Nanobody recognition of nucleoside 2-deoxyribosyltransferase

The target is a bacterial nucleoside 2-deoxyribosyltransferase: MSVVNETGTKKLFLAGPFKSLVDAKTGCMQENEQRKLVQLISFFEARNYDVHNAHKREGWGKDFMTPDQCTAIDFEEIRACDQFVAFPGCPASPGTHIEIGWASAFGKPIVLLLEEGKEYAFLIRGLGQVANVTYIYYREEQDYLSELERMFAIP

The starting nanobody, numbered sequentially along its chain: QVQLVESGGRLVQTGGSLRLSCAASGDISRIVAMGWFRQAPGKEREFVAAIDLKGGSTYYADSVAGRFTISRDNAKNTVALQMNSLKPEDTAIYYCAANVRISSSRYKTYWGQGTQVTVSS

Computed backbone of the complex, before any changes:
Amino acid sequence: MSVVNETGTKKLFLAGPFKSLVDAKTGCMQENEQRKLVQLISFFEARNYDVHNAHKREGWGKDFMTPDQCTAIDFEEIRACDQFVAFPGCPASPGTHIEIGWASAFGKPIVLLLEEGKEYAFLIRGLGQVANVTYIYYREEQDYLSELERMFAIP
Amino acid sequence: QVQLVESGGRLVQTGGSLRLSCAASGDISRIVAMGWFRQAPGKEREFVAAIDLKGGSTYYADSVAGRFTISRDNAKNTVALQMNSLKPEDTAIYYCAANVRISSSRYKTYWGQGTQVTVSS
């Protein structure tokens, strides 16, 4: 019946391209990237996930955090999560690729959201050989939302 | 609640030096980083320098690297910004910021009121 007992909620780490006030010249996040993340956060929260996302944590560019903070927090949150979901990014997000590597090494179930027809790194394309990866290819947002709905039922 | 009070802003000549100070008070035990931002008229607030309070690592915007130094007085929860070789382009309101952990997964930035730095040619 219930996958999670009454004392806990499943934890999800949602990763994607990110620019912080400290690391970026402008500190601005692209509107399209923010919208996709906000949509997925809402999607998983409706399914009783406690969603951790670095962009939301940093106020969508309004708050600052240092590289030391971000690294330590993301490492620990990924180590503790029950589900990892990521846009690796096109162009590639170097920070997200490091996080995918951590999730893989920790043996987490990974969902990768990839744009159809775009080129991705060899180690992203081959990750499923050594990690628990589900690849979702999309042209439009409804493509991955439909697949995610099938995979993650509303409780 | 964290309160930040900046001091030290004033008018200086090009090539001069200035030291800004920021004192934190209130619920300071949860501050994890402090830093300086600046806002020139008609521009967006931009990052200047930050210090991670756990490990002491410092970070600088490219435009100030080598000229500005951020430091911390651990005894007083005070951070300072030493600004050398000042240029007219450094003219701005300088804001102190503190990043505070408010829960296991949530952080919030508190801002000071700002201190005006004016660099004349």
């Amino acid at each position: 019946m219930s996958v999670v007992n009454e004392t806990g909620t499943k934890k999800l780490f949602l990763a994607g391209p990110f620019k912080s006030l400290v690391d970026a010249k402008t500190g601005c996040m692209q509107e399209n990237e923010q919208r996709k993340l906000v949509q997925l956060i809402s999607f998983f929260e409706a399914r009783n996930y406690d969603v951790h996302n670095a962009h939301k944590r940093e106020g969508w560019g309004k708050d600052f955090m240092t590289p030391d903070q971000c690294t330590a927090i993301d490492f620990e949150e990924i180590r503790a999560c029950d589900q990892f979901v990521a846009f690796p990014g096109c162009p590639a997000s170097p920070g997200t690729h490091i996080e995918i590597g951590w999730a893989s090494a920790f043996g987490k179930p990974i969902v990768l959201l990839l744009e159809e027809g775009k080129e991705y790194a060899f180690l992203i394309r081959g990750l499923g050989q050594v990690a628990n990866v589900t690849y979702i290819y999309y042209r439009e947002e409804q493509d991955y939302l439909s697949e995610l709905e099938r995979m993650f039922a509303i409780p | 609640q964290v309160q930040l009070v900046e001091s030290g802003g004033r008018l200086v000549q090009t090539g001069g030096s200035l030291r800004l100070s920021c004192a934190a008070s209130g619920d300071i035990s949860r501050i994890v980083a402090m830093g300086w931002f600046r806002q020139a008229p008609g521009k967006e607030r931009e990052f200047v320098a930050a210090i991670d309070l756990k490990g002491g690592s410092t970070y600088y915007a490219d435009s100030v690297a080598g000229r500005f130094t951020i430091s911390r007085d651990n005894a007083k929860n005070t951070v300072a910004l030493q600004m050398n070789s000042l240029k007219p382009e450094d003219t701005a309101i300088y804001y102190c910021a503190a990043n505070v952990r408010i829960s296991s997964s949530r952080y919030k930035t508190y801002w000071g009121q700002g201190t005006q730095v004016t660099v004349s040619s």

Every structure and effect reported here rests on a computed prediction of the interface, not on measurement.

1. Following A50Y, Y59S and Y107S, the predicted complex is far less stable than that of the starting design, which remains the baseline. Binder Tyr59 ordinarily lies against target Thr66 and Pro67 and hydrogen-bonds to Asp68, while binder Tyr107 covers target Arg57, Met65 and Ile73. The mutant cannot be placed reliably. Losing these rings may be responsible, as may enlarging binder Ala50.

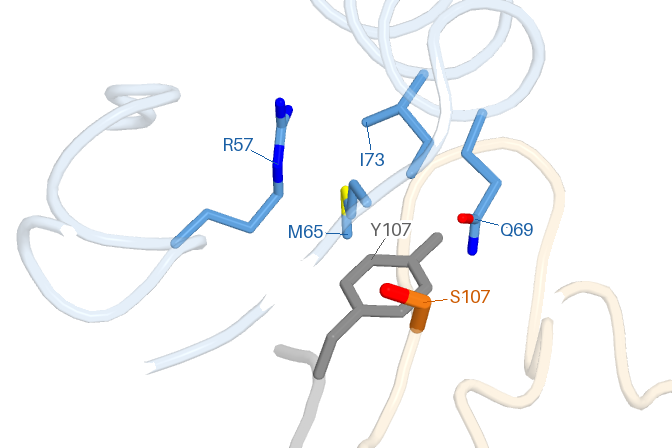
Y107S near target Arg57, Met65, Gln69 and Ile73, with the old side chain gray, the new one orange and target residues blue. These views use one predicted model apiece and draw its polar contacts as dashes; some don't hold up in repeat predictions, and the text doesn't count them.

2. Engineered into the baseline, N99M greatly loosens predicted binding and is discarded. Binder Asn99, in CDR3, rests on target Phe64 and hydrogen-bonds to its backbone and to Gln69. The mutant's geometry is uncertain, but methionine lacks the amide that presumably makes asparagine suit this site.

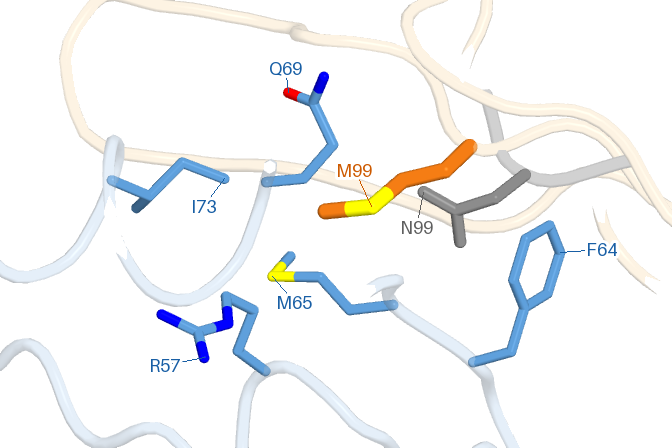
N99M beside target Phe64, Met65 and Gln69.

3. The A33V mutation hurts predicted binding and is not kept. Binder Ala33, in CDR1, sits against target Phe64. No dependable arrangement emerges for valine, whose branched side chain may need more room than the site offers.

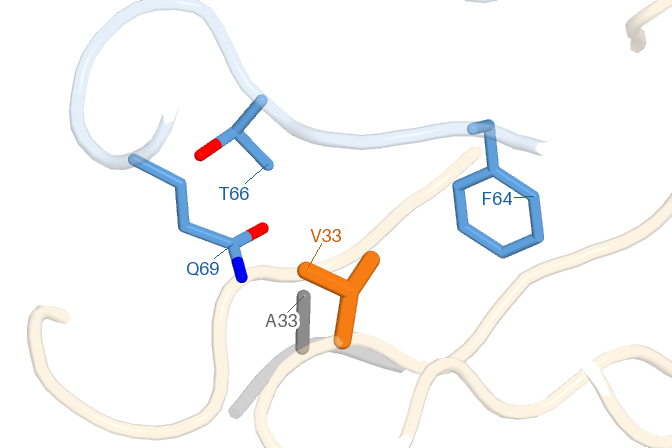
A33V with target Phe64, Thr66 and Gln69.

4. Assessed against the target, the A50P mutant is predicted to bind far less strongly than the baseline, which stands. Binder Ala50 only grazes target Phe64 and Thr66, and the mutant complex is poorly defined, so contacts explain little. Proline, lacking a backbone NH, may disturb the strand leading into CDR2.

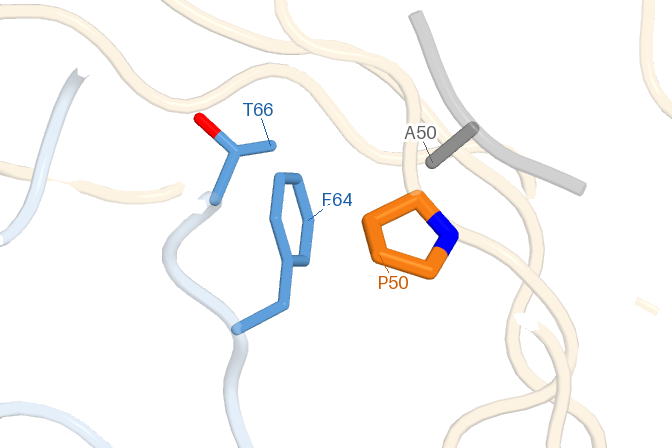
A50P near target Phe64 and Thr66.

5. Swapped into the baseline, Y59P impairs predicted binding and is dropped. Proline offers neither the broad ring that binder Tyr59 lays on target Thr66 and Pro67 nor a hydroxyl for Asp68. Those losses or backbone strain could account for the result, though the mutant's placement is unsure.

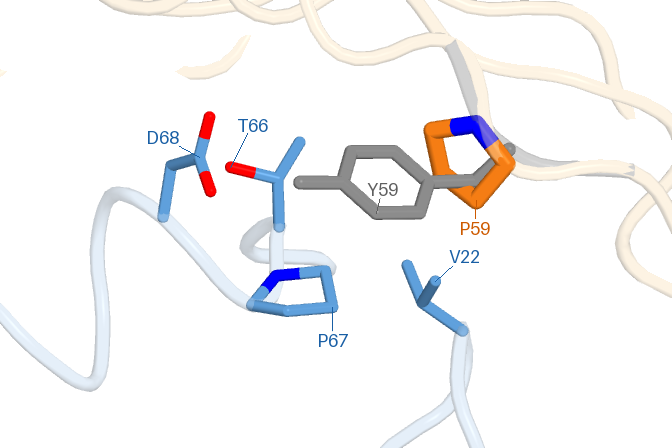
Y59P overlaid on the baseline pose, with target Thr66, Pro67 and Asp68.

6. If S57L, Y59F and N99L are made, binding is expected to be far poorer, so the baseline is unchanged. The binder gives up hydroxyls directed at target Asp68 and the amide facing target Phe64 and Gln69. No trustworthy complex results. Loss of polar pairing is a plausible cause, but no single mutation can be blamed.

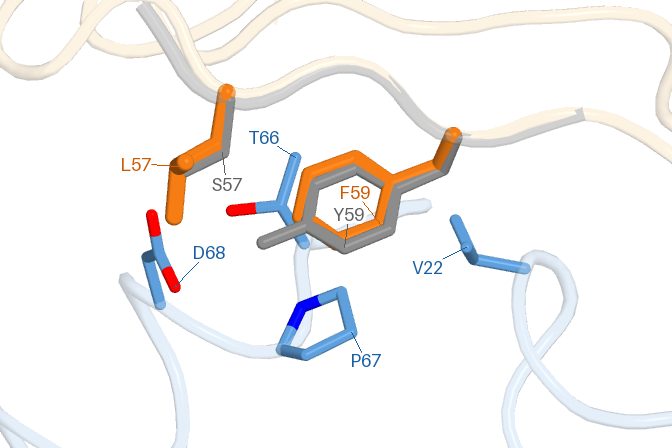
Y59F and S57L overlaid on the baseline pose, near target Thr66, Pro67 and Asp68.

7. Following S103T, S105T and T109S, the modelled complex is about equally stable, and none is retained. Binder position 103 has no persistent contact either way, while Thr105 settles against target His52. Binder Ser109 keeps the hydrogen bonds involving backbone atoms, to target Asp63 and Phe64, but loses threonine's side-chain bond to Asp63 and its packing against Phe64. Small gains and losses may cancel.

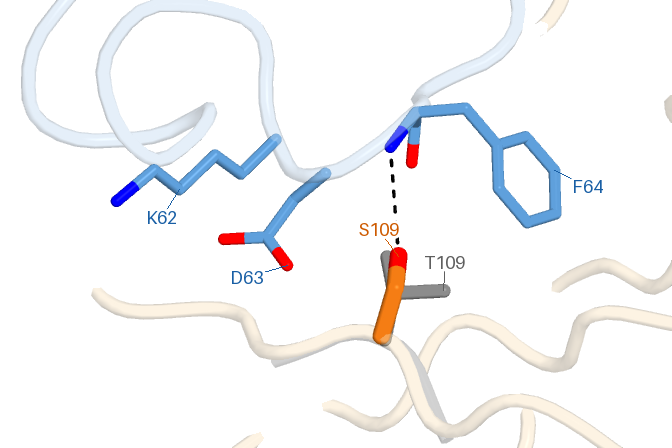
T109S with target Lys62, Asp63 and Phe64.

8. Engineered into the baseline, G55T tightens predicted binding and is carried forward. Binder Gly55 has no lasting contact, whereas Thr55 leans on target Asp68 and hydrogen-bonds to it. Binder Tyr59 also gains a bond to the backbone of that aspartate. The acidic site appears to welcome another donor from CDR2.

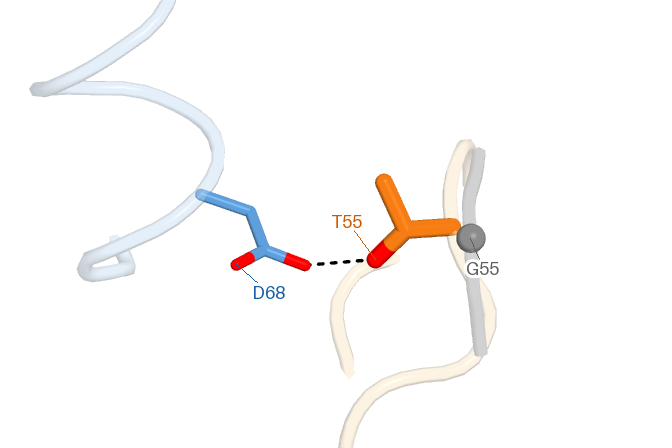
G55T beside target Asp68.

9. Together, G35K, S105K and Y107R severely hurt predicted binding, leaving the G55T design as the baseline. Binder Gly35 skims target Phe64, Ser105 brushes target His52 and Arg57, and Tyr107 occupies a partly hydrophobic patch. The mutant has no well-defined position. Long cationic side chains might crowd target Phe64 or repel Arg57, but their effects are not separated.

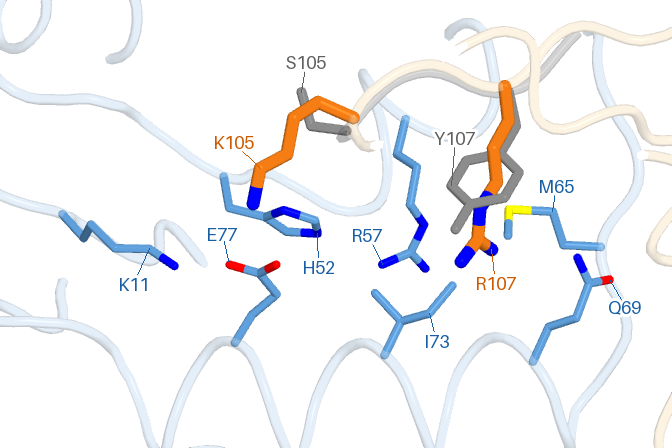
Y107R and S105K overlaid on the baseline pose, among target His52, Arg57, Met65, Ile73 and Glu77.

10. When the D52F mutant is assessed, its computed binding is far weaker than the baseline's, and it is set aside. Binder Asp52 hydrogen-bonds to target Thr66 but lies near the like charge of Asp68. Phenylalanine removes the charge along with any side-chain hydrogen bonding. Its bulk probably fits this polar cluster badly, although the complex is too uncertain to show it.

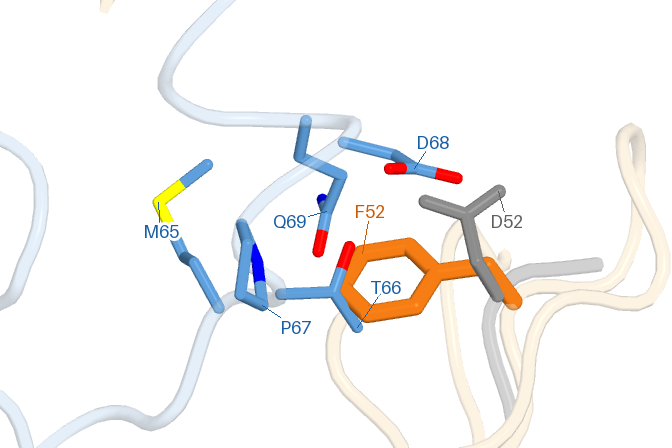
D52F overlaid on the baseline pose, near target Thr66, Asp68 and Gln69.

11. Swapped in alone, S105T does not appreciably alter predicted binding, so the baseline keeps serine. Binder Thr105 stays in glancing contact with target His52 and Arg57 and just reaches Glu77. The added methyl seems to bury too little surface to matter.

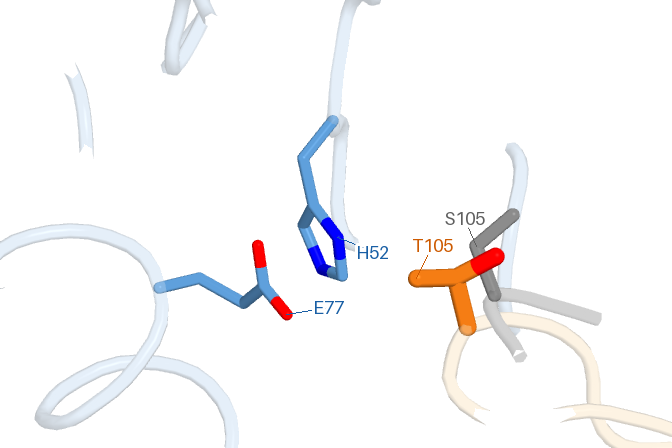
S105T with target His52 and Glu77.

12. If V32G is made, binding is expected to be better, and the mutation joins G55T in the baseline. Binder Val32 presses against target Gln69, which glycine scarcely reaches. Binder Tyr107 now trades target Arg57 for Gln69, binder Ser105 meets target Glu77, and binder Tyr59 loses its bond to the target Asp68 backbone. Removing a CDR1 side chain may let CDR3 seat more comfortably.

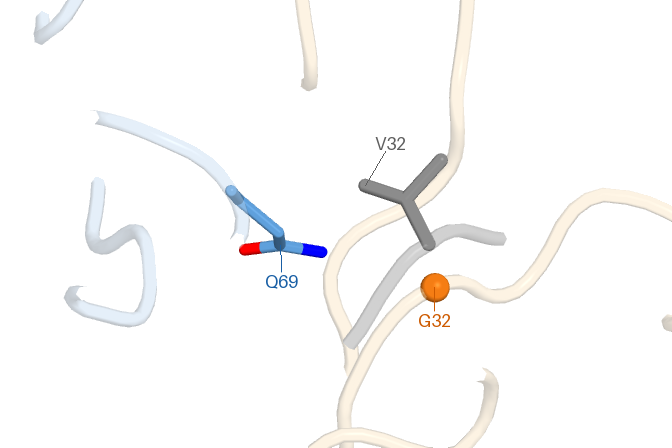
V32G beside target Gln69.

13. Following D52S, S57N and A97F, the predicted complex is far less stable, and the baseline holds. Beforehand, binder Asp52 and Ser57 hydrogen-bond to target Thr66 and Asp68, respectively, and binder Ala97 abuts target Phe64. The new contacts cannot be assigned. A collision between binder Phe97 and target Phe64 is plausible, but the CDR2 mutations may contribute.

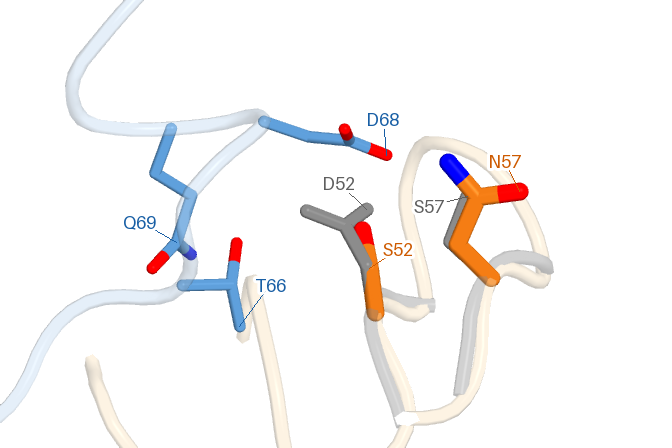
D52S and S57N overlaid on the baseline pose, with target Thr66, Asp68 and Gln69.

14. Engineered into the baseline, T109L sharply loosens predicted binding and is not adopted. Binder Leu109 still touches target Phe64, but threonine's hydrogen bonds to Asp63 and the Phe64 backbone vanish. Binder Phe47 also leaves target Val22, while binder Ala50 closes on target Phe64. Since serine is tolerated in mutant 7, a small hydroxyl-bearing side chain probably matters more here than hydrophobic area.

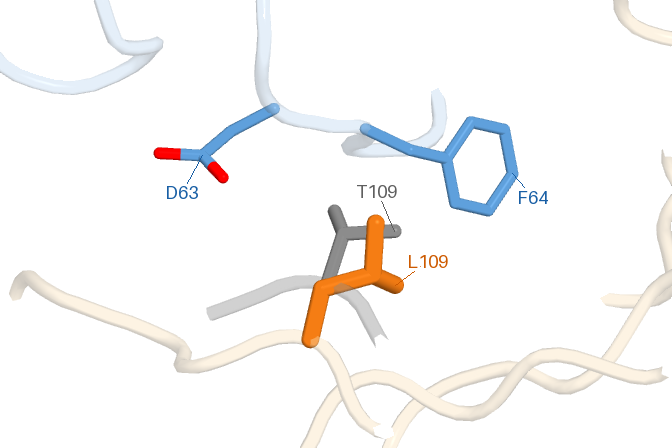
T109L with target Asp63 and Phe64.

15. The combination of D52N, S57N and S105T helps predicted binding and enters the baseline. Binder position 52 exchanges its hydrogen bond to target Thr66 for one to Asp68, plausibly turning repulsion into attraction. Binder Asn57 preserves serine's bond to that aspartate, against which binder Tyr59 gains packing and Thr55 loses it. Binder Thr105 extends its contact from target Glu77 to His52 and Ile73. Credit cannot be apportioned, since S105T is tested alone only before V32G, and the others never are.

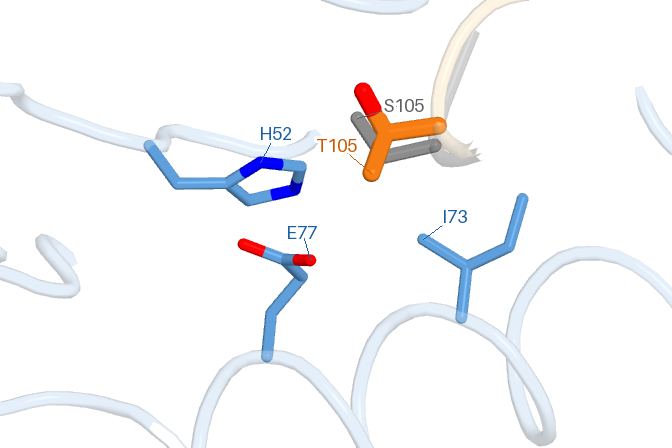
S105T among target His52, Ile73 and Glu77.

The best design overall carries V32G, D52N, G55T, S57N and S105T. It has a confidently modelled interface and is predicted to bind far better than the starting nanobody.

Its sequence: QVQLVESGGRLVQTGGSLRLSCAASGDISRIGAMGWFRQAPGKEREFVAAINLKTGNTYYADSVAGRFTISRDNAKNTVALQMNSLKPEDTAIYYCAANVRISSTRYKTYWGQGTQVTVSS

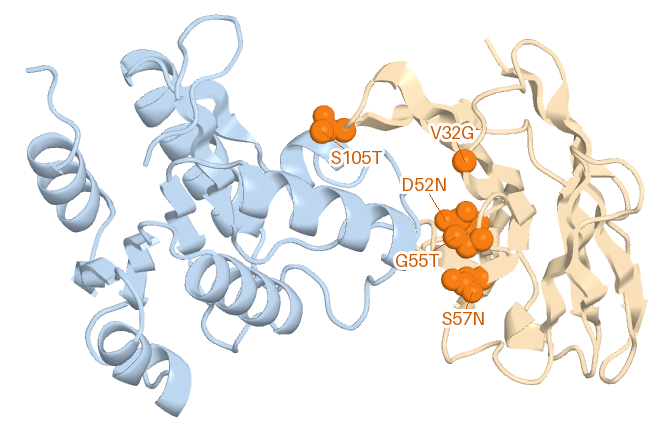
The final complex, with the target pale blue, the binder pale orange and side chains that differ from the start as orange spheres.

The predictions favor a binder built around the target stretch from Asp63 to Gln69. Target Phe64 is enclosed by binder Ala33, Phe37, Ala97, Asn99 and Thr109. Here the preference is for a small side chain at 33, an amide at 99 and a compact hydroxyl-bearing residue at 109. Keeping 35, 50 and 97 small also looks prudent, although bulky replacements appear only in combinations. Target Asp68 is best met by neutral hydrogen-bond donors: binder Asn52, Thr55, Asn57 and Tyr59.

Around this core, the favored binder has glycine at 32, Tyr107 across target Met65, Gln69 and Ile73, and threonine or serine at 105 near target Glu77. Its framework, untested by mutation, sets Phe37, Phe47 and Trp111 against the target's Leu21 and Val22 patch and forms a salt bridge from Glu44 to target Lys19. The predictions disfavor proline at binder positions 50 and 59, the combined introduction of long cationic residues at 35, 105 and 107, and hydrophobic replacements for the polar side chains at 52, 99 and 109.